Scientist: The binder is an antibody Fv that covers a largely helical surface, bordered by loops and strands, on a HIRAN domain-containing protein from Gammaproteobacteria.

The target is: MLLQESPLAGYQYHRAPGIWQFLQIGETLRLRREPANRYDRNAISVWFKNEHLGYVPRSENRTLAQMMDRGELLEGRIVRLLEDDNPWRRIRFSVFLST

The starting Fv, numbered sequentially along each chain, is: VH: QVQLQQSGAELVKPGASVKLSCKASGYTFTGYIMYWVKQRPGQGLEWIGEIYPFPGKTNFNEKFKSKATLTVDKSSSTAYMQLSSLTSEDSAVYYCTRRGRTDYWGQGTLVTVSA VL: DIQMTQSPASLSVSVGETVTITCRASENIDNFLAWYQQKQGKSPQLLVYAASRLGDGVPSRFSGSGSGTQYSLKINSLQSEDFGSYYCQHMYEYPYTFGGGTKLEIK

A model of the two together, with the target as the first chain:
């Protein structure tokens, strides 16, 4: 079940720029809950294979974090890749409830 | 069209420093990682390190961490590499290259360290 | 550091032959691998990325394959413009090391 579509937060601070050429639309993304994150207790990191790409945006993560904390299985999928000047526009991904 | 124009050849003495430049055009400079590669004459390629033009974050091959300093000037879309305490081992061609869906390479800068 | 062992170091071949160049990584690099061609006096140019995907404008006689620690570049029906040096590079983790190179010469 599709839950939301979000831009990737923190693109330029993590591994996505270094592995840009390896990303493709339709690729599965792993979501990892970070309840001990000192900057955001609702943090959810976004991963391609073992590469940390960034985060679900802080403004959009509260409901997803609560679902994951209850044991709901969430996964992501790349839905847009764009070589845009604005790093917030470079990657969009959907979040699904795995049922 | 994307271009990386590197500064001209350098002839320098041992113990000196040199600052190489790589001027970017044809794309948004702050949107892509710039990395630097060393090639000694007749030899292979070595990855020196990289810089994110924004926010200025760098990552280095440990071999070069005390040798090379990477900076950028965002207003001129120019990346710089300073090489310090030069020895004959630093005599090489140095390339800048932009990371993205397609790699783009500068033409290389020859540095010759000669007593 | 991940070591990239490239072989052969040099190869003398004729136009029309098929060439295979290999790279072995000391650890799994999960297809985070590129192949470059460097002609004499020129900058390197991308041939293959993500182990098996051809760069834009690269002739189909080039192909990349492999997974894990073992990777290959194949050149079918070698052309005169294919002579030069070839390098693999991994981008799995820092530092992004290159293979030692393969010099491809006319027999």
């Amino acid at each position: 079940m599709l839950l939301q579509e979000s831009p990737l937060a923190g693109y330029q601070y993590h591994r996505a720029p270094g592995i840009w050429q390896f990303l493709q639309i339709g690729e599965t993304l792993r979501l990892r809950r970070e309840p001990a994150n000192r900057y955001d207790r609702n943090a959810i990191s976004v991963w391609f294979k073992n590469e940390h790409l960034g985060y679900v945006p802080r403004s959009e993560n509260r409901t997803l974090a609560q679902m994951m904390d209850r044991g709901e299985l969430l996964e992501g999928r790349i839905v847009r890749l764009l070589e845009d000047d604005n790093p917030w526009r470079r990657i969009r991904f959907s979040v699904f409830l795995s049922t | 069209q994307v271009q990386l124009q590197q500064s001209g050849a350098e002839l320098v003495k041992p113990g000196a420093s040199v600052k190489l430049s790589c001027k970017a055009s044809g794309y948004t400079f702050t949107g892509y990682i710039m990395y630097w590669v060393k090639q000694r004459p007749g030899q292979g390629l070595e990855w020196i390190g990289e810089i994110y033009p924004f926010p200025g974050k760098t990552n280095f091959n440990e071999k070069f961490k005390s040798k090379a300093t990477l900076t950028v000037d965002k207003s001129s879309s120019t990346a710089y590499m300073q090489l310090s305490s030069l020895t004959s081992e630093d005599s090489a061609v140095y390339y800048c290259t932009r990371r993205g869906r397609t790699d783009y390479w500068g033409q290389g800068t020859l540095v010759t360290v000669s007593a | 550091d991940i070591q990239m062992t490239q072989s052969p170091a040099s190869l003398s071949v004729s136009v029309g032959e098929t060439v295979t160049i290999t790279c072995r990584a000391s650890e799994n690099i999960d297809n985070f691998l590129a192949w470059y061609q460097q002609k004499q006096g020129k900058s390197p140019q991308l041939l293959v990325y993500a182990a098996s995907r051809l760069g834009d404008g690269v002739p189909s006689r080039f192909s990349g394959s492999g997974s894990g620690t073992q990777y290959s570049l194949k050149i079918n029906s070698l052309q005169s413009e294919d002579f030069g040096s070839y390098y693999c590079q991994h981008m799995y983790e820092y530092p992004y090391t290159f293979g030692g190179g393969t010099k491809l010469e006319i027999k």

Colleague: None of these binders has been made or assayed, so structures and outcomes alike are predictions. I give antibody residues a chain name; the rest are the target's. The heavy chain starts against Q12, Y13, P17, W20 and E83, and the light chain against I19, Q21, F22, F48 and K49. Each mutant is compared with the parent, the best design so far.

Scientist: Does heavy-chain R99→S/light-chain Y49→N/light-chain M91→A weaken the interaction?

Colleague: No, it is predicted to tighten, making this the parent. Light-chain framework position 49 still packs on Q21 but now also hydrogen-bonds to it, plausibly because the amides pair well. Light-chain A91 keeps touching F22, and heavy-chain 99 only grazes Q21 either way. No substitution can be credited alone.

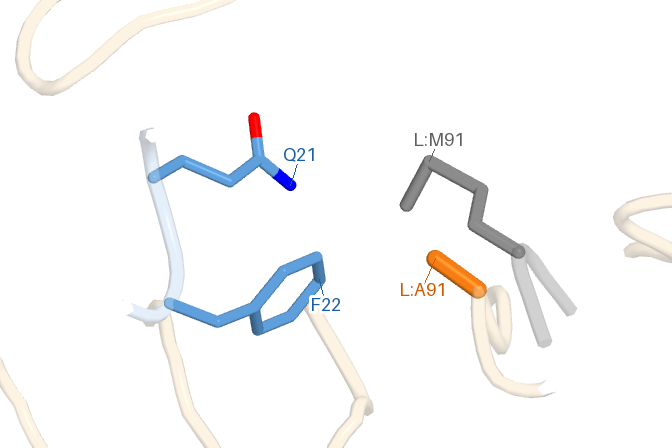
Light-chain M91→A near target Q21 and F22, with the old side chain gray, the new one orange and target residues blue. In every panel, a dashed line is a polar contact in that particular model; the discussion ignores those that don't recur across predictions.

Scientist: Would heavy-chain T28→N/light-chain F32→Y/light-chain A91→V be a step backward?

Colleague: Yes, predicted binding worsens sharply, with no reliable docking. In the parent, heavy-chain T28 hydrogen-bonds to D85, light-chain F32 nestles among I19, F22, F48, K49 and E51, and light-chain A91 also meets F22. An added hydroxyl and a branched side chain might crowd that patch.

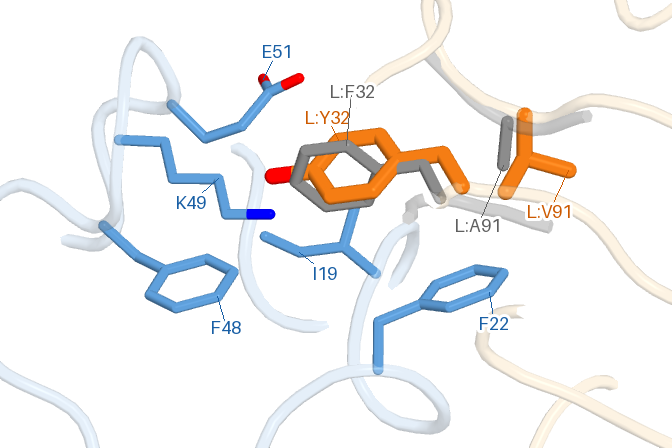
Light-chain F32→Y/A91→V with target I19, F22, F48 and K49.

Scientist: Would heavy-chain G31→N/light-chain F32→M strengthen the grip?

Colleague: No, predicted binding stays roughly where it is, so the parent stands. The asparagine keeps glycine's backbone hydrogen bond to R90 and adds one to the D85 backbone. Methionine, flexible and nonpolar, covers the phenylalanine's patch except for E51.

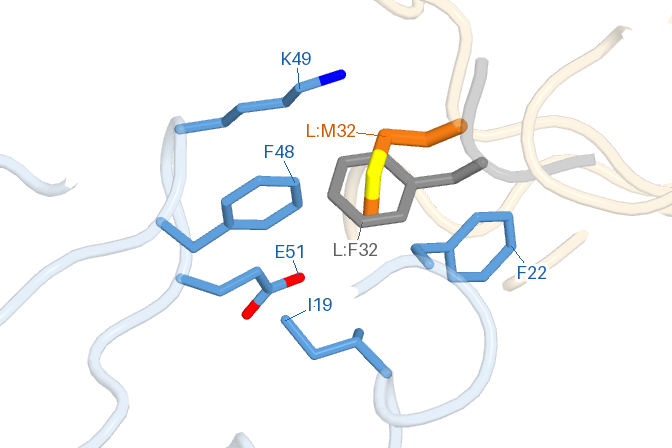
Light-chain F32→M with target I19, F22, F48, K49 and E51.

Scientist: Does heavy-chain S99→L/heavy-chain R101→Y/light-chain F32→W undermine what the parent does well?

Colleague: Yes, severely in the prediction, which finds no trustworthy binding position. Heavy-chain R101, in CDR-H3, hydrogen-bonds to the L23 backbone in the parent, and tyrosine may not mimic that. Tryptophan may also be too bulky beside F22 and F48.

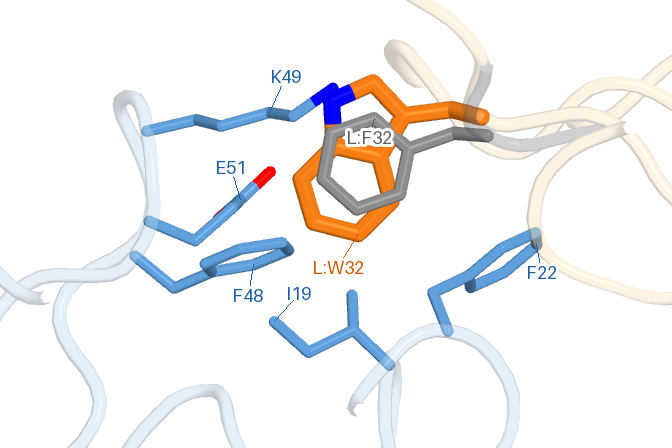
Light-chain F32→W with target I19, F22, F48 and K49.

Scientist: Does heavy-chain S99→L/light-chain Y94→G favour binding or disfavour it?

Colleague: Neither, the prediction suggests, and we keep the parent. The leucine merely brushes G18 and Q21, so it probably doesn't explain the previous collapse alone. Light-chain 94 loses its hydrogen bond to R15, but new R15 contacts from light-chain A91 and Y96 may compensate.

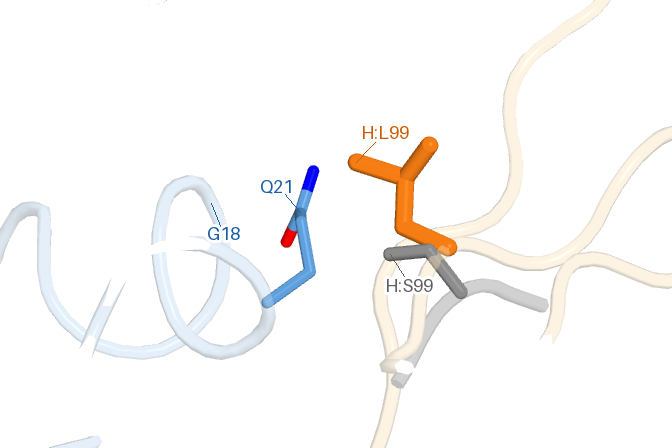
Heavy-chain S99→L near target G18 and Q21.

Scientist: Suppose someone swaps in heavy-chain S99→Q/light-chain N49→L. Is that an upgrade?

Colleague: No, more of a wash in predicted binding, and neither is kept. Light-chain L49 gives up the hydrogen bond to Q21 but packs on Q21 and F22, apparently a fair trade. The glutamine, like the serine, hardly reaches Q21.

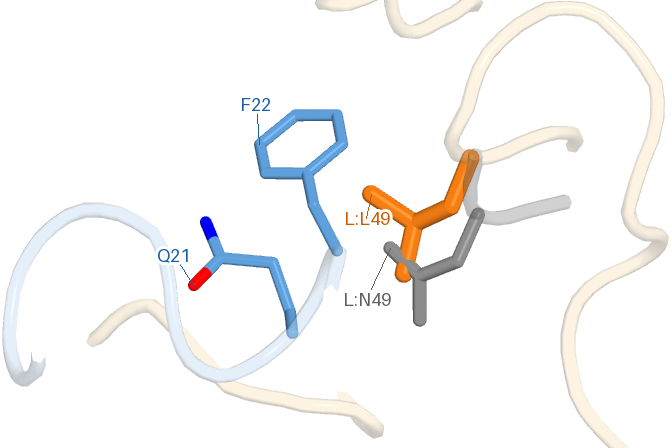
Light-chain N49→L near target Q21 and F22.

Scientist: Does heavy-chain I33→L/light-chain D30→Y/light-chain F32→L weaken the interaction?

Colleague: No, the modelled interaction is essentially unaffected, and the parent stays. Heavy-chain 33 still rests on P17. Light-chain 30 loses its backbone hydrogen bond to K49 but still packs there. Light-chain L32 lets go of K49 and E51 while holding I19, F22 and F48, suggesting that the nonpolar contacts matter most.

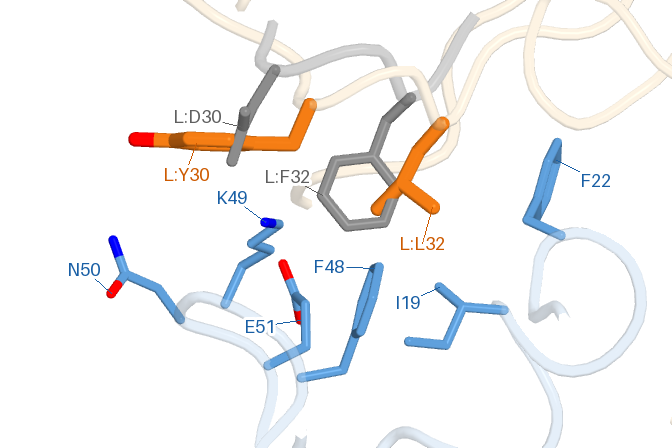
Light-chain F32→L/D30→Y with target I19, F22, F48 and K49.

Scientist: Would heavy-chain G100→T/heavy-chain R101→F/light-chain Y94→D be a step backward?

Colleague: Yes, predicted binding worsens. Heavy-chain F101 packs on F22, but the arginine's hydrogen bonds to L23 and E83 disappear. Heavy-chain 100 goes from skimming W20, Q21 and E83 to skimming G18. Light-chain D94 makes no lasting contact with R15, despite its opposite charge. The loss of CDR-H3's polar anchoring may be the cost.

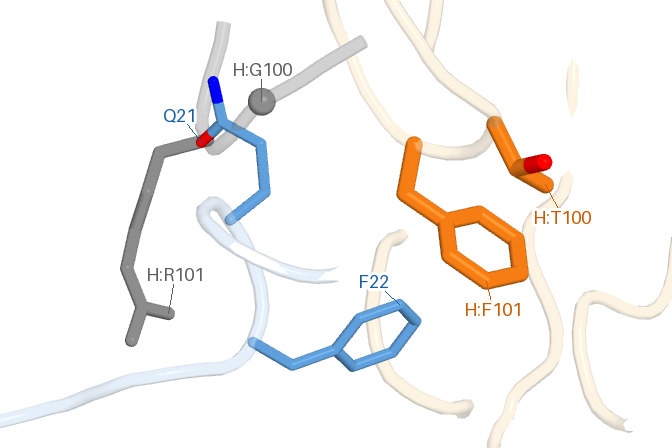
Heavy-chain R101→F/G100→T near target Q21 and F22, with the old binder laid onto the new pose.

Scientist: Would light-chain F32→M/Y92→H strengthen the grip?

Colleague: Yes, it strengthens predicted binding and becomes the parent. Methionine again covers the patch without E51. In CDR-L3, histidine packs on N50, which tyrosine only grazes. Since the earlier methionine mutant comes out level, histidine is the likelier contributor, though it is never tried alone.

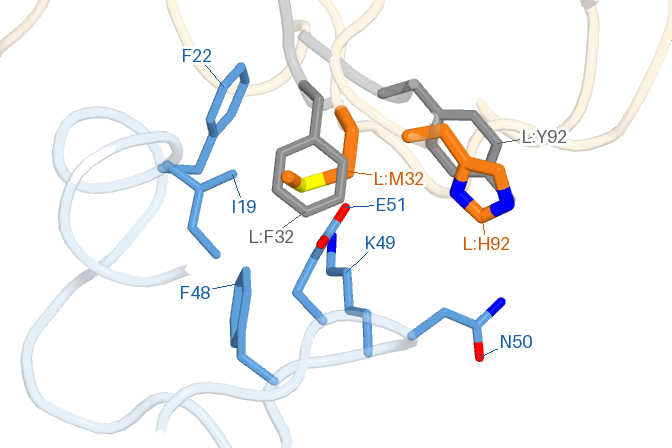
Light-chain F32→M/Y92→H with target F22, F48, K49 and N50.

Scientist: Does heavy-chain I33→Y/heavy-chain P55→Y/light-chain M32→F undermine that parent?

Colleague: No, it is predicted to build on it, and all three carry forward. Heavy-chain Y33 keeps the packing on P17 and G18, adding hydrogen bonds to R15 and, backbone to backbone, P17. In CDR-H2, heavy-chain Y55 packs on Y13, where proline has no stable contact. The restored phenylalanine holds F22, F48 and K49 but not I19. The tyrosines' reach and broad rings probably suit this surface.

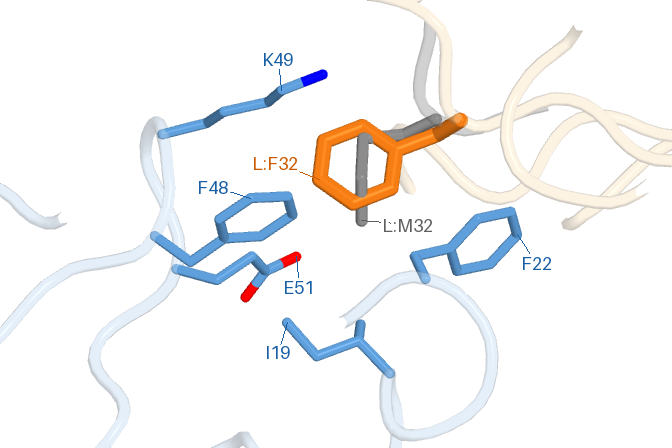
Light-chain M32→F with target I19, F22, F48 and K49.

Scientist: Does heavy-chain Y32→T/heavy-chain Y33→R/light-chain Y94→L favour binding or disfavour it?

Colleague: The prediction disfavours it, and the antibody shifts position. Threonine loses the ring's packing on W20 and E83. Arginine bonds to the backbone of Q12 and H14 and still touches P17, but its hydrogen bond to R15 is gone, as is that of light-chain 94. Removing the CDR-H1 rings may unseat that loop.

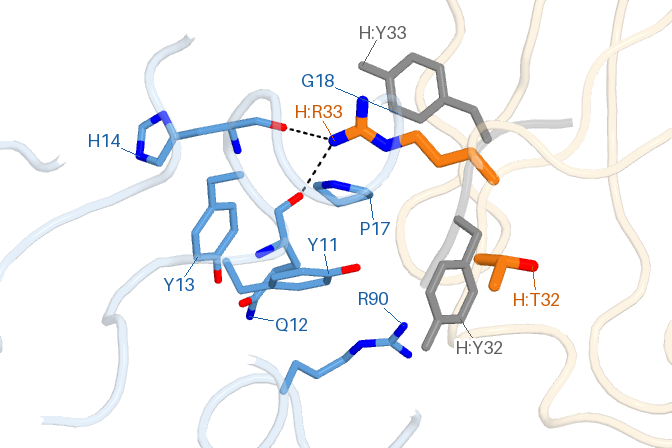
Heavy-chain Y33→R/Y32→T with target Q12, H14, P17 and G18.

Scientist: Suppose we take heavy-chain Y33→S/light-chain N49→Y/light-chain R53→K. An upgrade?

Colleague: No, a steep predicted downgrade, without a dependable docked structure. Serine is probably too short to replace the contacts with R15, P17 and G18. The others disturb light-chain N49's hydrogen bond to Q21 and light-chain R53's packing on Q24 and salt bridge with E27. The blame can't be divided.

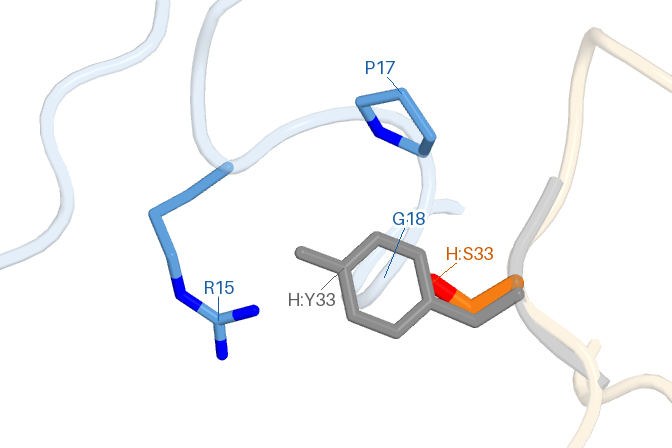
Heavy-chain Y33→S near target R15, P17 and G18.

Scientist: Does heavy-chain G31→S/Y55→N weaken the interaction?

Colleague: Yes, it is expected to. Serine preserves the backbone hydrogen bond to Y11 that glycine makes in this parent, but asparagine loses the packing on Y13. Heavy-chain Y33 also loses its backbone bond to P17. The missing ring beside Y13 is a plausible cause.

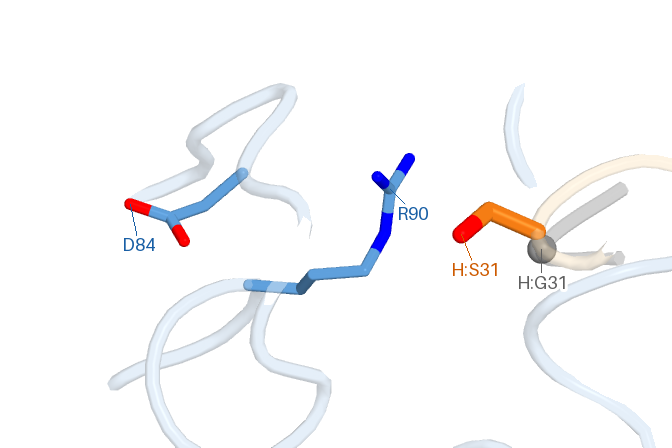
Heavy-chain G31→S near target D84 and R90.

Scientist: Would heavy-chain Y55→N/light-chain D30→S/light-chain N49→Y be a step backward?

Colleague: Yes, a long one by prediction, with no credible complex. It removes the ring on Y13, the charge that pairs with K49 and the amide bonded to Q21. The starting design accommodates light-chain Y49, and an earlier mutant tolerates losing light-chain D30, so the damage may be cumulative.

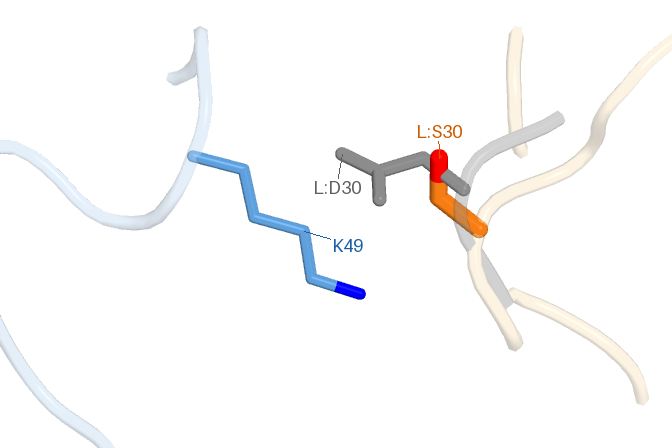
Light-chain D30→S beside target K49.

Scientist: Would heavy-chain G31→V/Y32→S strengthen the grip?

Colleague: No, it weakens the modelled grip. Valine keeps the backbone bond to Y11 and packs on W20, E83 and R90, while serine leaves W20 and E83 and just skims P17. Heavy-chain Y33 also loses its hydrogen bond to R15. Valine seems a poor stand-in for the neighbouring ring.

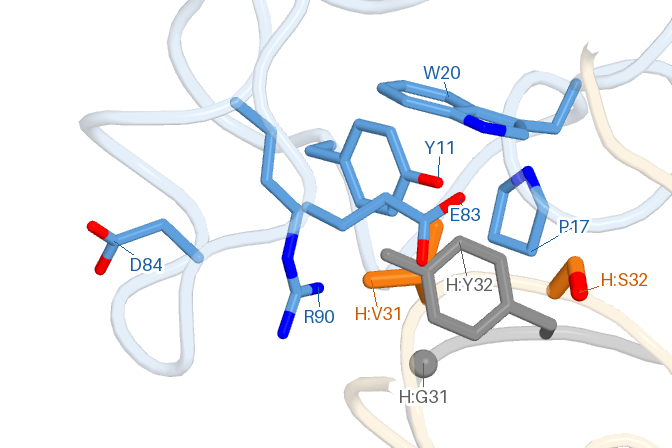
Heavy-chain G31→V/Y32→S with target Y11, P17, W20, E83 and R90.

Scientist: Does heavy-chain Y32→W/heavy-chain Y55→W/light-chain Y94→P undermine the parent's strengths?

Colleague: No, the prediction improves on them, and all three are kept. Heavy-chain W32 retains W20 and E83, adds packing on R90 and hydrogen-bonds to Y11, as suits a larger ring with an NH donor. Heavy-chain W55 still packs on Y13. Proline gives up the hydrogen bond to R15, which light-chain Y96 still holds. Individual contributions remain unresolved.

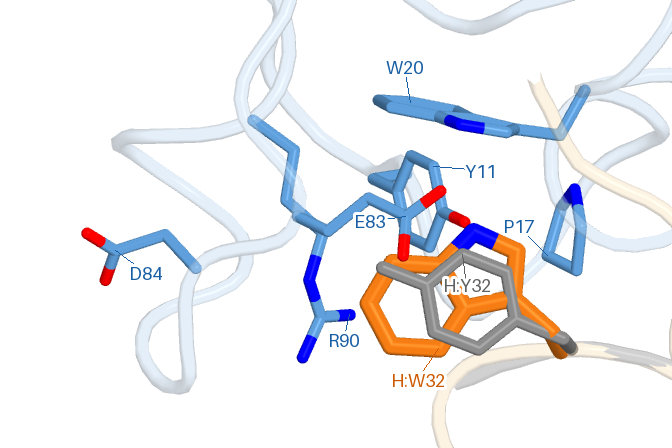
Heavy-chain Y32→W with target Y11, W20, E83 and R90.

Scientist: Which design comes out best overall?

Colleague: That one, with far better predicted binding than the start and a confidently modelled interface. It carries heavy-chain Y32→W/I33→Y/P55→W/R99→S and light-chain Y49→N/M91→A/Y92→H/Y94→P.

Its sequence is: VH: QVQLQQSGAELVKPGASVKLSCKASGYTFTGWYMYWVKQRPGQGLEWIGEIYPFWGKTNFNEKFKSKATLTVDKSSSTAYMQLSSLTSEDSAVYYCTRSGRTDYWGQGTLVTVSA VL: DIQMTQSPASLSVSVGETVTITCRASENIDNFLAWYQQKQGKSPQLLVNAASRLGDGVPSRFSGSGSGTQYSLKINSLQSEDFGSYYCQHAHEPPYTFGGGTKLEIK

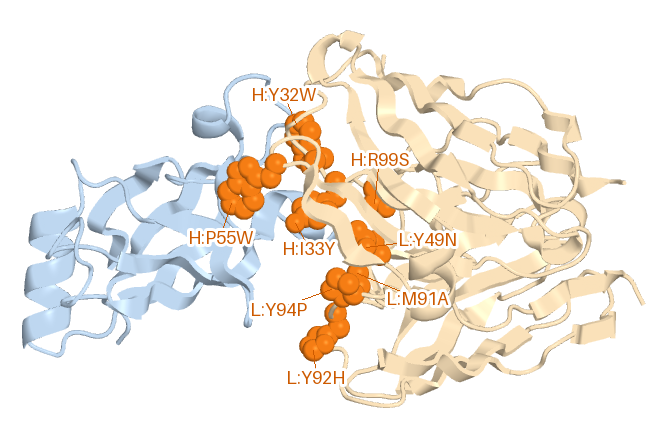
The whole final complex, with the target pale blue, the binder pale orange and side chains that differ from the start as orange spheres.

Scientist: So what does this target want from a binder?

Colleague: The predictions favour large aromatics on the heavy chain: tryptophan at 32 against W20, E83 and R90, tyrosine at 33 against R15, P17 and G18, and a ring at 55 against Y13. They also favour keeping heavy-chain R101 for hydrogen bonding around L23 and Q24.

On the light chain, they favour phenylalanine, methionine or leucine at 32 against F22 and F48, asparagine or leucine at 49 beside Q21, alanine at 91 and probably histidine at 92. Heavy-chain 99 accepts several side chains, and light-chain 94 need not bond to R15.

They argue against small polar residues at heavy-chain 32, 33 or 55, aromatics at heavy-chain 101, tyrosine or tryptophan at light-chain 32, and a return to tyrosine at light-chain 49, though each warning comes from substitutions made in combination.